Tuning a nanobody against a PEGA domain

The surface this nanobody covers is a set of strands, with neighboring loops and a bit of helix, on a PEGA domain-containing protein from Myxococcota. It mixes hydrophobic side chains with charges of both signs. All structures and binding effects described here are computed, and none comes from a laboratory experiment.

The target: MTGKLALASLLLTAACAGPARVRVQFAGAPPEALVTVDDRYIGKLGRLQKAGGIELPEGTHRVTVEAVGFFPHDQLVEVSAEAPPPPVQVELEAIPD

The starting nanobody, 116 residues long: EVKLVESGGGLVQPGGSLRLSCAASGSVSGIVVRGWYRQTPGKQRDLVADIDSNGYIDYGDSVKGRFTISRDNTKNTVYLQMNSLKPEDTAVYYCYGIIRRGLEYWGQGTQVTVSS

Computed backbone of the complex, before any changes:
Amino acid sequence: MTGKLALASLLLTAACAGPARVRVQFAGAPPEALVTVDDRYIGKLGRLQKAGGIELPEGTHRVTVEAVGFFPHDQLVEVSAEAPPPPVQVELEAIPD
Amino acid sequence: EVKLVESGGGLVQPGGSLRLSCAASGSVSGIVVRGWYRQTPGKQRDLVADIDSNGYIDYGDSVKGRFTISRDNTKNTVYLQMNSLKPEDTAVYYCYGIIRRGLEYWGQGTQVTVSS
């Protein structure tokens, strides 16, 4: 019976490690648009773009972008360290008068 | 629910000053942006100034250097100091507050008239 090899494969990784954090970049217009992630206000679109984005844990995040006079934008973003998402690109559509 | 009440508008001569106030009451802890837009007849509302919960301040191009936004969190109030007023600053000034997507609050508006 070769149980020492099976036991060597049981050398535990750090199971308590938190989710990996991934930088998510933003781009688009208008720069004053407000960006919310998971119902938490993060900042204005233009300022987030200039800052190089924000770090988010791995998983699915709801990104909302809105500005006065524009239709809001809402999307789900899948965040993965192995396949980081492309920049979140949002061009808001103006509400006609 | 949030209620916003503007005060401080009125008639002033060119070169004069006014200070607008916007007091917030109700469920105010979630407000992430507060500020002022203005509207002249036949035009869209234009940003005058706002301040976000991160402390970033933005001004409309036409008011930079003349207007100053500030806040007093103990009174849940934002202020707009308007100096060097011009006839083109004549408008209805609306304060606003945003809690989250789709939950925006606007005051009733206060008239500012800059005229000889």

Numbering runs sequentially along each chain, with no antibody scheme. At the start, the binder's CDR1 sets Val32 against target Tyr41 and Val33 against target Leu34. In CDR2, Asp52 hydrogen-bonds to Tyr41, while Asp50 and Asp58 form salt bridges with target Lys44. CDR3 reaches Leu34 and target Glu66. Each round applies its swaps to the baseline, the best design so far.

Does S53Y + R100Q leave the binder's affinity intact? Prediction: no, affinity drops. Before the swaps, Ser53 in CDR2 only grazes target Tyr41, and Arg100 in CDR3 only grazes target Glu66. Afterwards, no reliable bound arrangement emerges. Added bulk or the loss of a positive charge near Glu66 could be responsible, but such faint contacts explain little. The starting design stays.

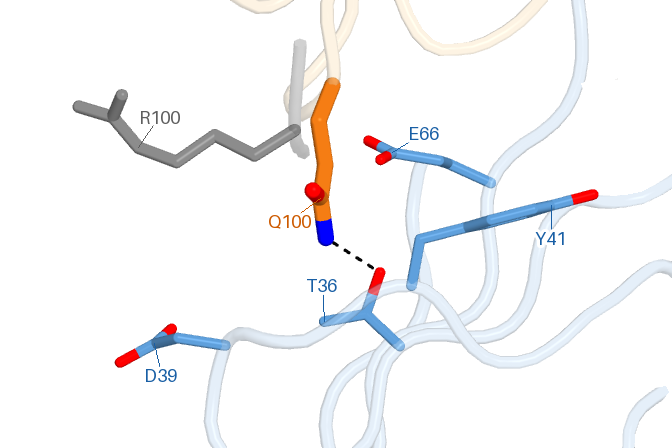
R100Q near target Thr36, Asp39, Tyr41 and Glu66, with the old side chain gray, the new one orange and target residues blue. Each close-up shows one of several predicted models, with close polar atoms joined by dashes; the text goes by what most predictions agree on, which may be fewer bonds.

Is I98F an upgrade over the baseline? Prediction: yes, a large one. Ile98 in CDR3 rests on target Leu34, whereas Phe98 covers both Leu34 and Glu66. The broad ring probably fills this space better and settles the rest of the binder. Val33 now reaches target Tyr41, and two framework residues join in: Leu47 meets target Glu32, and Gln44 hydrogen-bonds to the backbone of target Pro96. I98F enters the baseline.

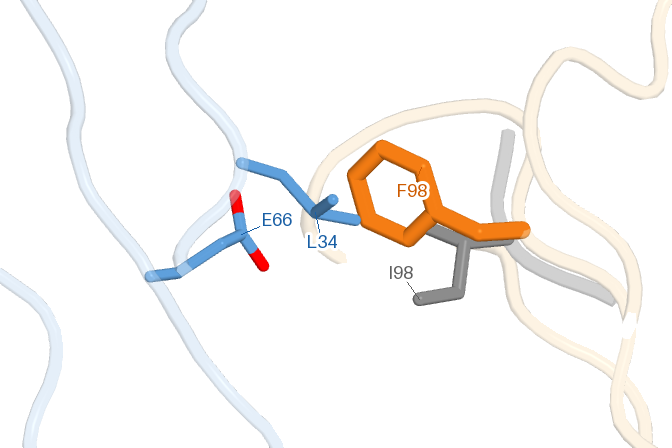
I98F beside target Leu34 and Glu66.

What happens to binding if we go with I51Y + F98Q? Prediction: it gets weaker. Ile51 in CDR2 brushes target Lys44, and Tyr51 finds no lasting partner. Gln98 holds on to target Leu34 but lets go of Glu66. Binder Arg101 and Gly102 gain backbone hydrogen bonds to Glu66, but Val33 leaves target Tyr41, Gln44 leaves target Pro96, and Arg101 loses a salt bridge to target Asp74. Removing the ring is a plausible cause, though Tyr51 may contribute.

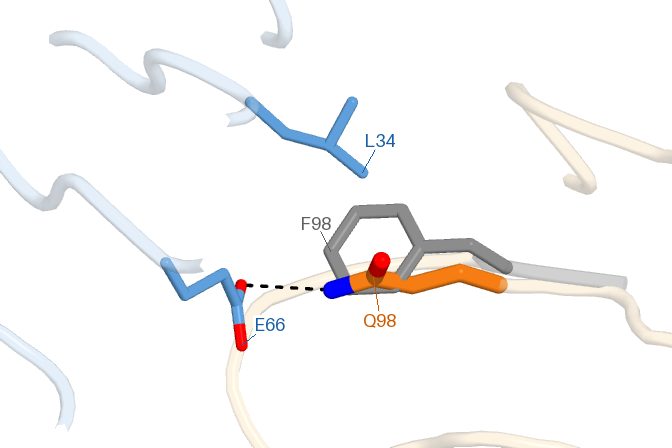
F98Q beside target Leu34 and Glu66.

After D52L + I57L, does the binder hold the target more or less avidly? Prediction: much less avidly, it seems. In the baseline's CDR2, Asp52 hydrogen-bonds to target Tyr41 and lies against Lys44, while Ile57 makes a backbone hydrogen bond to target Arg47. The variant cannot be placed with confidence. Leucine offers neither the side-chain hydrogen bond nor the charge of Asp52, which may be the trouble, but the two swaps cannot be separated.

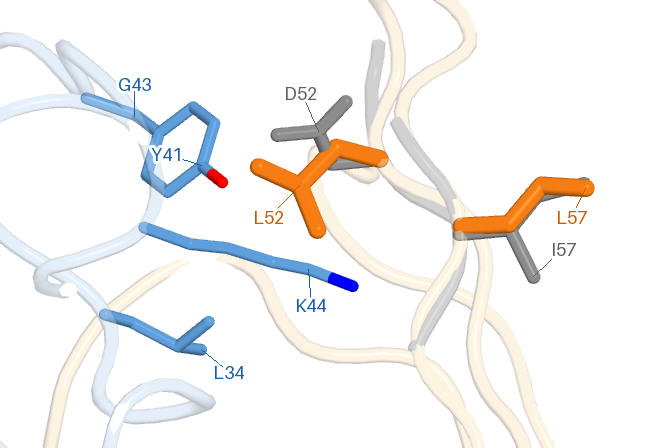
D52L + I57L laid onto the earlier design's pose, with target Leu34, Tyr41, Gly43 and Lys44.

Does V32I + I57L retain, exceed or fall short of the baseline's binding? Prediction: it falls far short. Ile32 sits against target Tyr41 just as Val32 does, but neighboring Val33 loses its contact with that ring. Leu57 also gives up the backbone bond to target Arg47. Both swaps are chemically mild, so small changes of shape may be enough to shift CDR1 or CDR2.

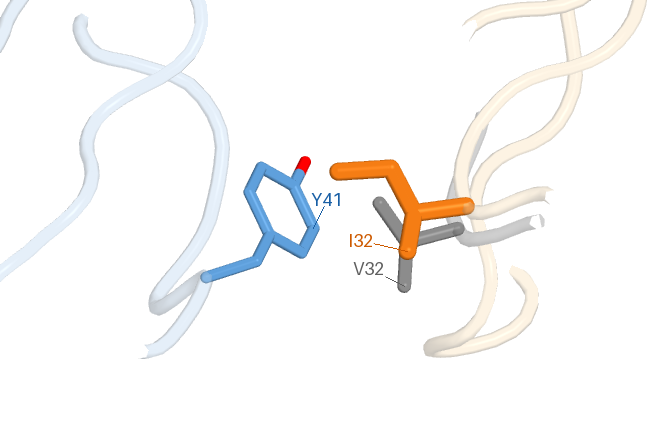
V32I next to target Tyr41.

Does affinity survive F98R intact? Prediction: no, it drops. Arg98 keeps the contacts that Phe98 makes with target Leu34 and Glu66, and adds a salt bridge to Glu66 and a hydrogen bond to target Thr36. Elsewhere, the bond from binder Gln44 to target Pro96 disappears. The new polar contacts perhaps fail to repay the cost of stripping water from a charge and holding a flexible side chain still. Phe98 stays.

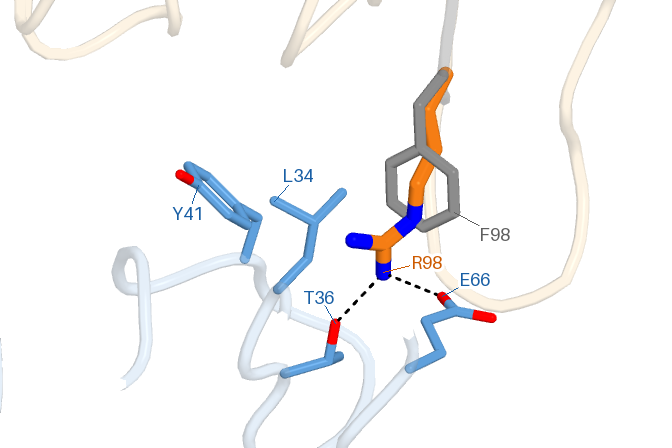
F98R among target Leu34, Thr36, Tyr41 and Glu66.

Is D58R + R101K a step up for binding? Prediction: no, it's a steep downgrade. Asp58 in CDR2 touches target Glu32 and pairs with Lys44. Arg101 in CDR3 lies across target Thr64, Glu66 and Pro72 and forms a salt bridge with Asp74. With both replaced, there is no trustworthy complex to inspect. Arg58 would bring a positive charge close to Lys44, and lysine lacks arginine's flat, multi-pronged tip, so either could hurt.

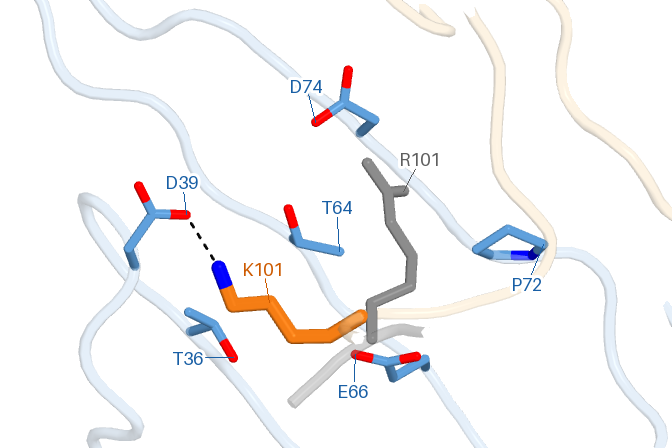
R101K with target Thr36, Asp39, Thr64, Glu66, Pro72 and Asp74.

What does Y56L + F98Y do to binding? Prediction: nothing really, it's roughly unchanged. Leu56 in CDR2 stays against target Arg47 but loses the backbone hydrogen bond that Tyr56 makes to Lys44. Tyr98 keeps a ring on target Leu34 and Glu66 and adds hydrogen bonds to Thr36 and Glu66. Binder Gln44, Leu47 and Asn54 each lose a contact. Tyrosine looks tolerable at 98, although gains and losses may be cancelling. The baseline stands.

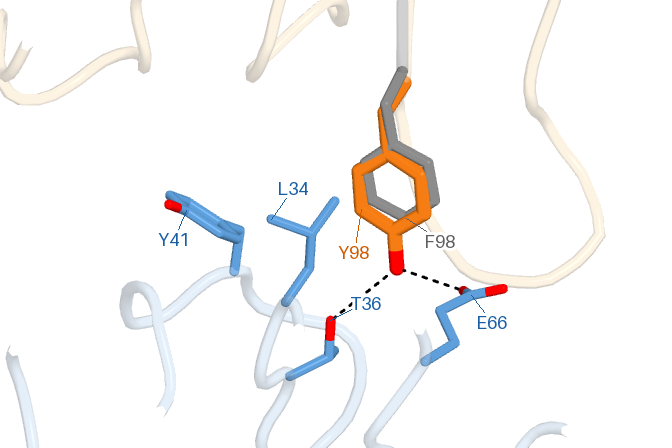
F98Y among target Leu34, Thr36, Tyr41 and Glu66.

With V33M + F98L, does the binder bind more or less avidly? Prediction: far less avidly, apparently. Val33 and Phe98 share target Leu34, with Val33 also touching Tyr41 and Phe98 touching Glu66. The variant yields no convincing pose. Both replacements are hydrophobic, which suggests this patch cares about shape: methionine may be too long, leucine too small, or both.

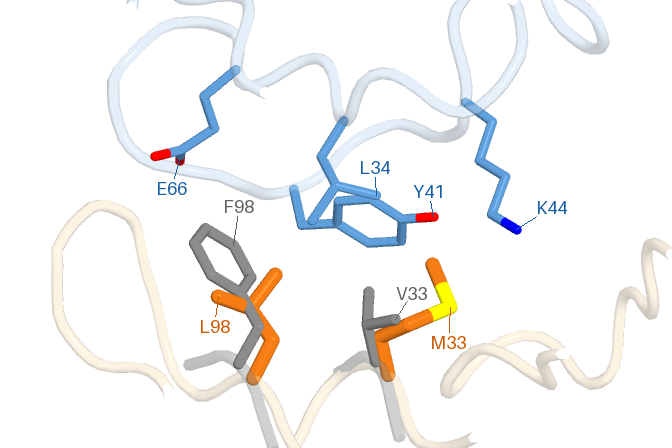
V33M + F98L with target Leu34, Tyr41, Lys44 and Glu66.

Does D58F + G102R match, exceed or fall short of the baseline's binding? Prediction: it exceeds it. Phe58 gives up the salt bridge from Asp58 to target Lys44 and instead lies against Pro31 and Glu32. In CDR3, Gly102 has no regular partner, while Arg102 forms a salt bridge with target Asp74. Binder Tyr56 settles against Lys44, and Ile57 loses its bond to target Arg47. Aromatic rings stack well on proline, and Asp74 suits a positive neighbor, so either swap could be helping. Both join the baseline.

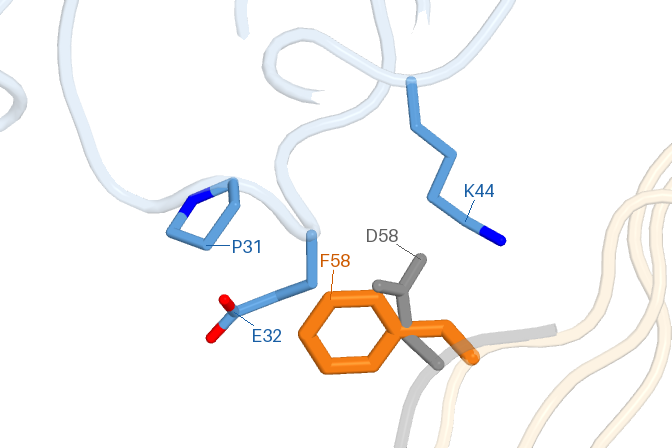
D58F beside target Pro31, Glu32 and Lys44.

Does V32L leave affinity intact? Prediction: no, it drops sharply. Leu32 still touches target Tyr41, but binder Val33 no longer does, and Arg102 loses its salt bridge to target Asp74. Val33 also comes away in the variant carrying Ile32, and here the swap at 32 acts alone. A side chain even one carbon larger than valine probably pushes CDR1 out of its seat.

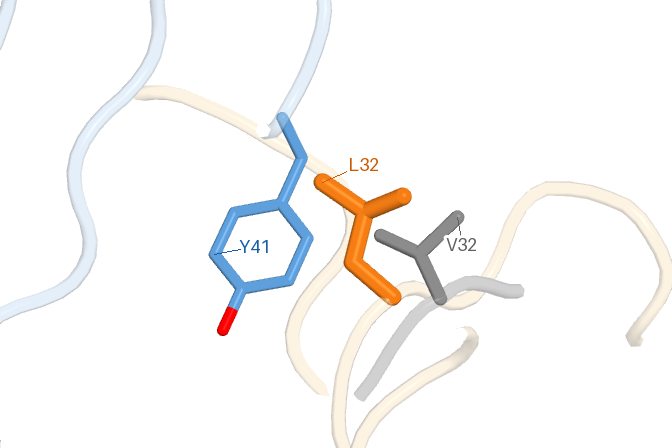
V32L next to target Tyr41.

Is V33E + R102A an upgrade for binding? Prediction: no, it's a major downgrade. The baseline has Val33 on target Leu34 and Tyr41, and Arg102 paired with target Asp74. The variant has no dependable placement. Glutamate would put a charge on a hydrophobic patch, a likely penalty, while alanine cannot make the salt bridge. How the loss divides between them is unclear.

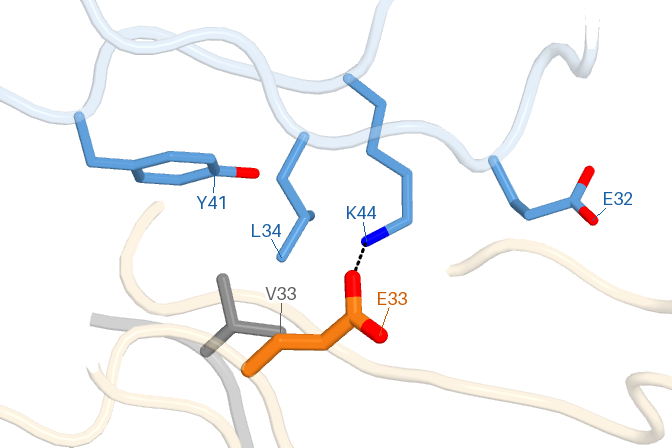
V33E with target Glu32, Leu34, Tyr41 and Lys44.

What happens to binding with F58W + F98L? Prediction: it gets much weaker. Trp58 keeps the contacts of Phe58 with target Pro31 and Glu32 and adds Lys44. Leu98 merely skims target Leu34, where Phe98 in this baseline covers Leu34, Tyr41 and Glu66. Binder Tyr96 also leaves target Val68, and Arg102 loses Asp74. The shrunken contact at 98 is the more obvious suspect, though tryptophan is not cleared.

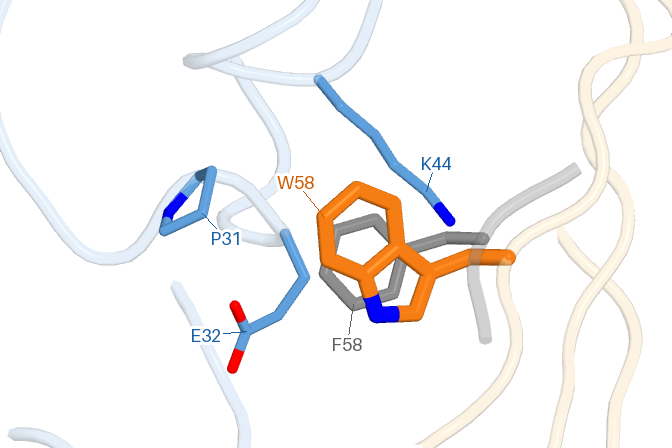
F58W beside target Pro31, Glu32 and Lys44.

After F58D + I99T, is the target bound more or less avidly? Prediction: much less avidly, it seems. Asp58 recovers its salt bridge to target Lys44 but abandons Pro31 and Glu32, and binder Tyr56 slips off Lys44. Arg102 picks up target Thr64 and a salt bridge to Glu66. Neither Ile99 nor Thr99 in CDR3 touches the target consistently. This hints that the ring at 58 is worth more than the salt bridge, although Thr99 could be altering its loop.

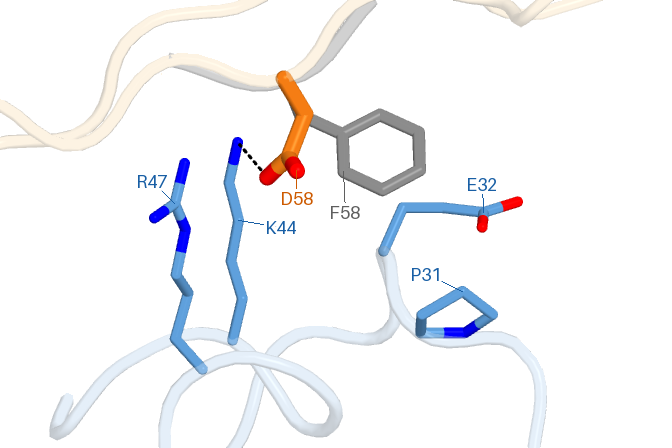
F58D with target Pro31, Glu32, Lys44 and Arg47.

Does Y96L + R102A retain, beat or fall short of the baseline's binding? Prediction: it falls short by a wide margin. Tyr96, at the base of CDR3, rests on target Val68, and Arg102 pairs with target Asp74. With both gone, the binder's position becomes uncertain. Both variants carrying Ala102 fare badly, but each has a second swap, and here the lost aromatic cover on Val68 may matter just as much.

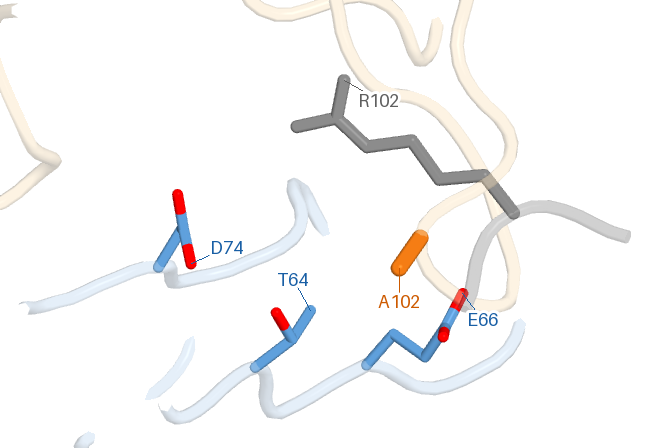
R102A with target Thr64, Glu66 and Asp74.

Does Y56D + L103Q leave affinity intact? Prediction: it goes further, and affinity increases. Tyr56 lies against target Lys44 and Arg47. Asp56 stays on Arg47 and makes a backbone hydrogen bond to Lys44. A negative charge plausibly suits these positive neighbors, even though no salt bridge appears. Neither Leu103 nor Gln103 in CDR3 has a steady target partner, so contacts cannot explain any effect there. Arg102 loses its bridge to target Asp74, suggesting that this pairing is dispensable. Both swaps are kept.

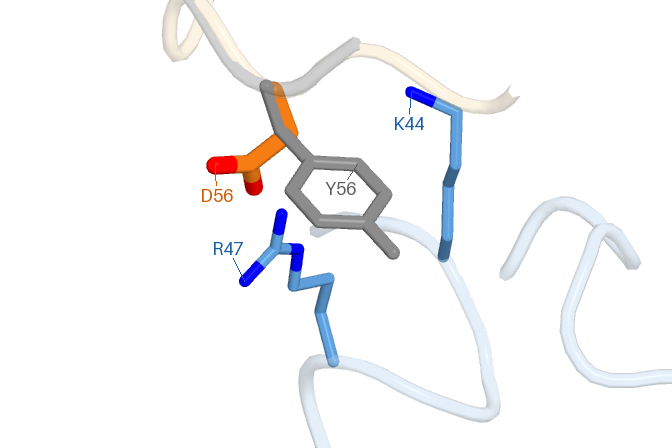
Y56D beside target Lys44 and Arg47.

That makes the best design the one carrying Y56D + D58F + I98F + G102R + L103Q. It is predicted to bind far better than the start, with a confidently modelled interface.

Its sequence: EVKLVESGGGLVQPGGSLRLSCAASGSVSGIVVRGWYRQTPGKQRDLVADIDSNGDIFYGDSVKGRFTISRDNTKNTVYLQMNSLKPEDTAVYYCYGFIRRRQEYWGQGTQVTVSS

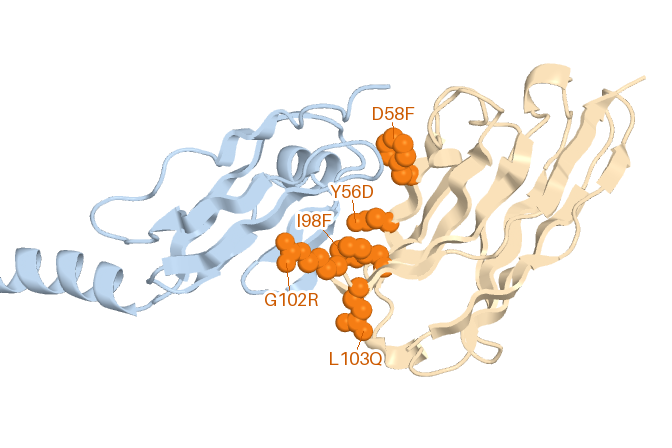
The whole final complex, with the target pale blue, the binder pale orange and side chains that differ from the start as orange spheres.

So what does this target want? Over its Leu34 and Tyr41, the predictions favor a close hydrophobic fit: small valines at binder positions 32 and 33, and an aromatic ring at 98 that extends to Glu66. Phe98 has the clearest support, with tyrosine a possible alternative.

Around target Lys44 and Arg47, they favor acidic side chains at binder positions 50, 52 and 56, with Asp52 also hydrogen-bonding to Tyr41. Position 58 appears to prefer phenylalanine against target Pro31 and Glu32. The best design also covers target Val68 with Tyr37, Tyr96 and Trp106, and pairs Arg101 with target Asp74, with Arg102 alongside. These preferences are less certain, since they rest on paired swaps or on positions never varied.

The predictions argue against extra bulk at 32 and against giving up the ring at 98, even for an added salt bridge. More tentatively, they disfavor a longer or charged side chain at 33, leucine at 52 or 57, and a positive charge at 58 beside target Lys44.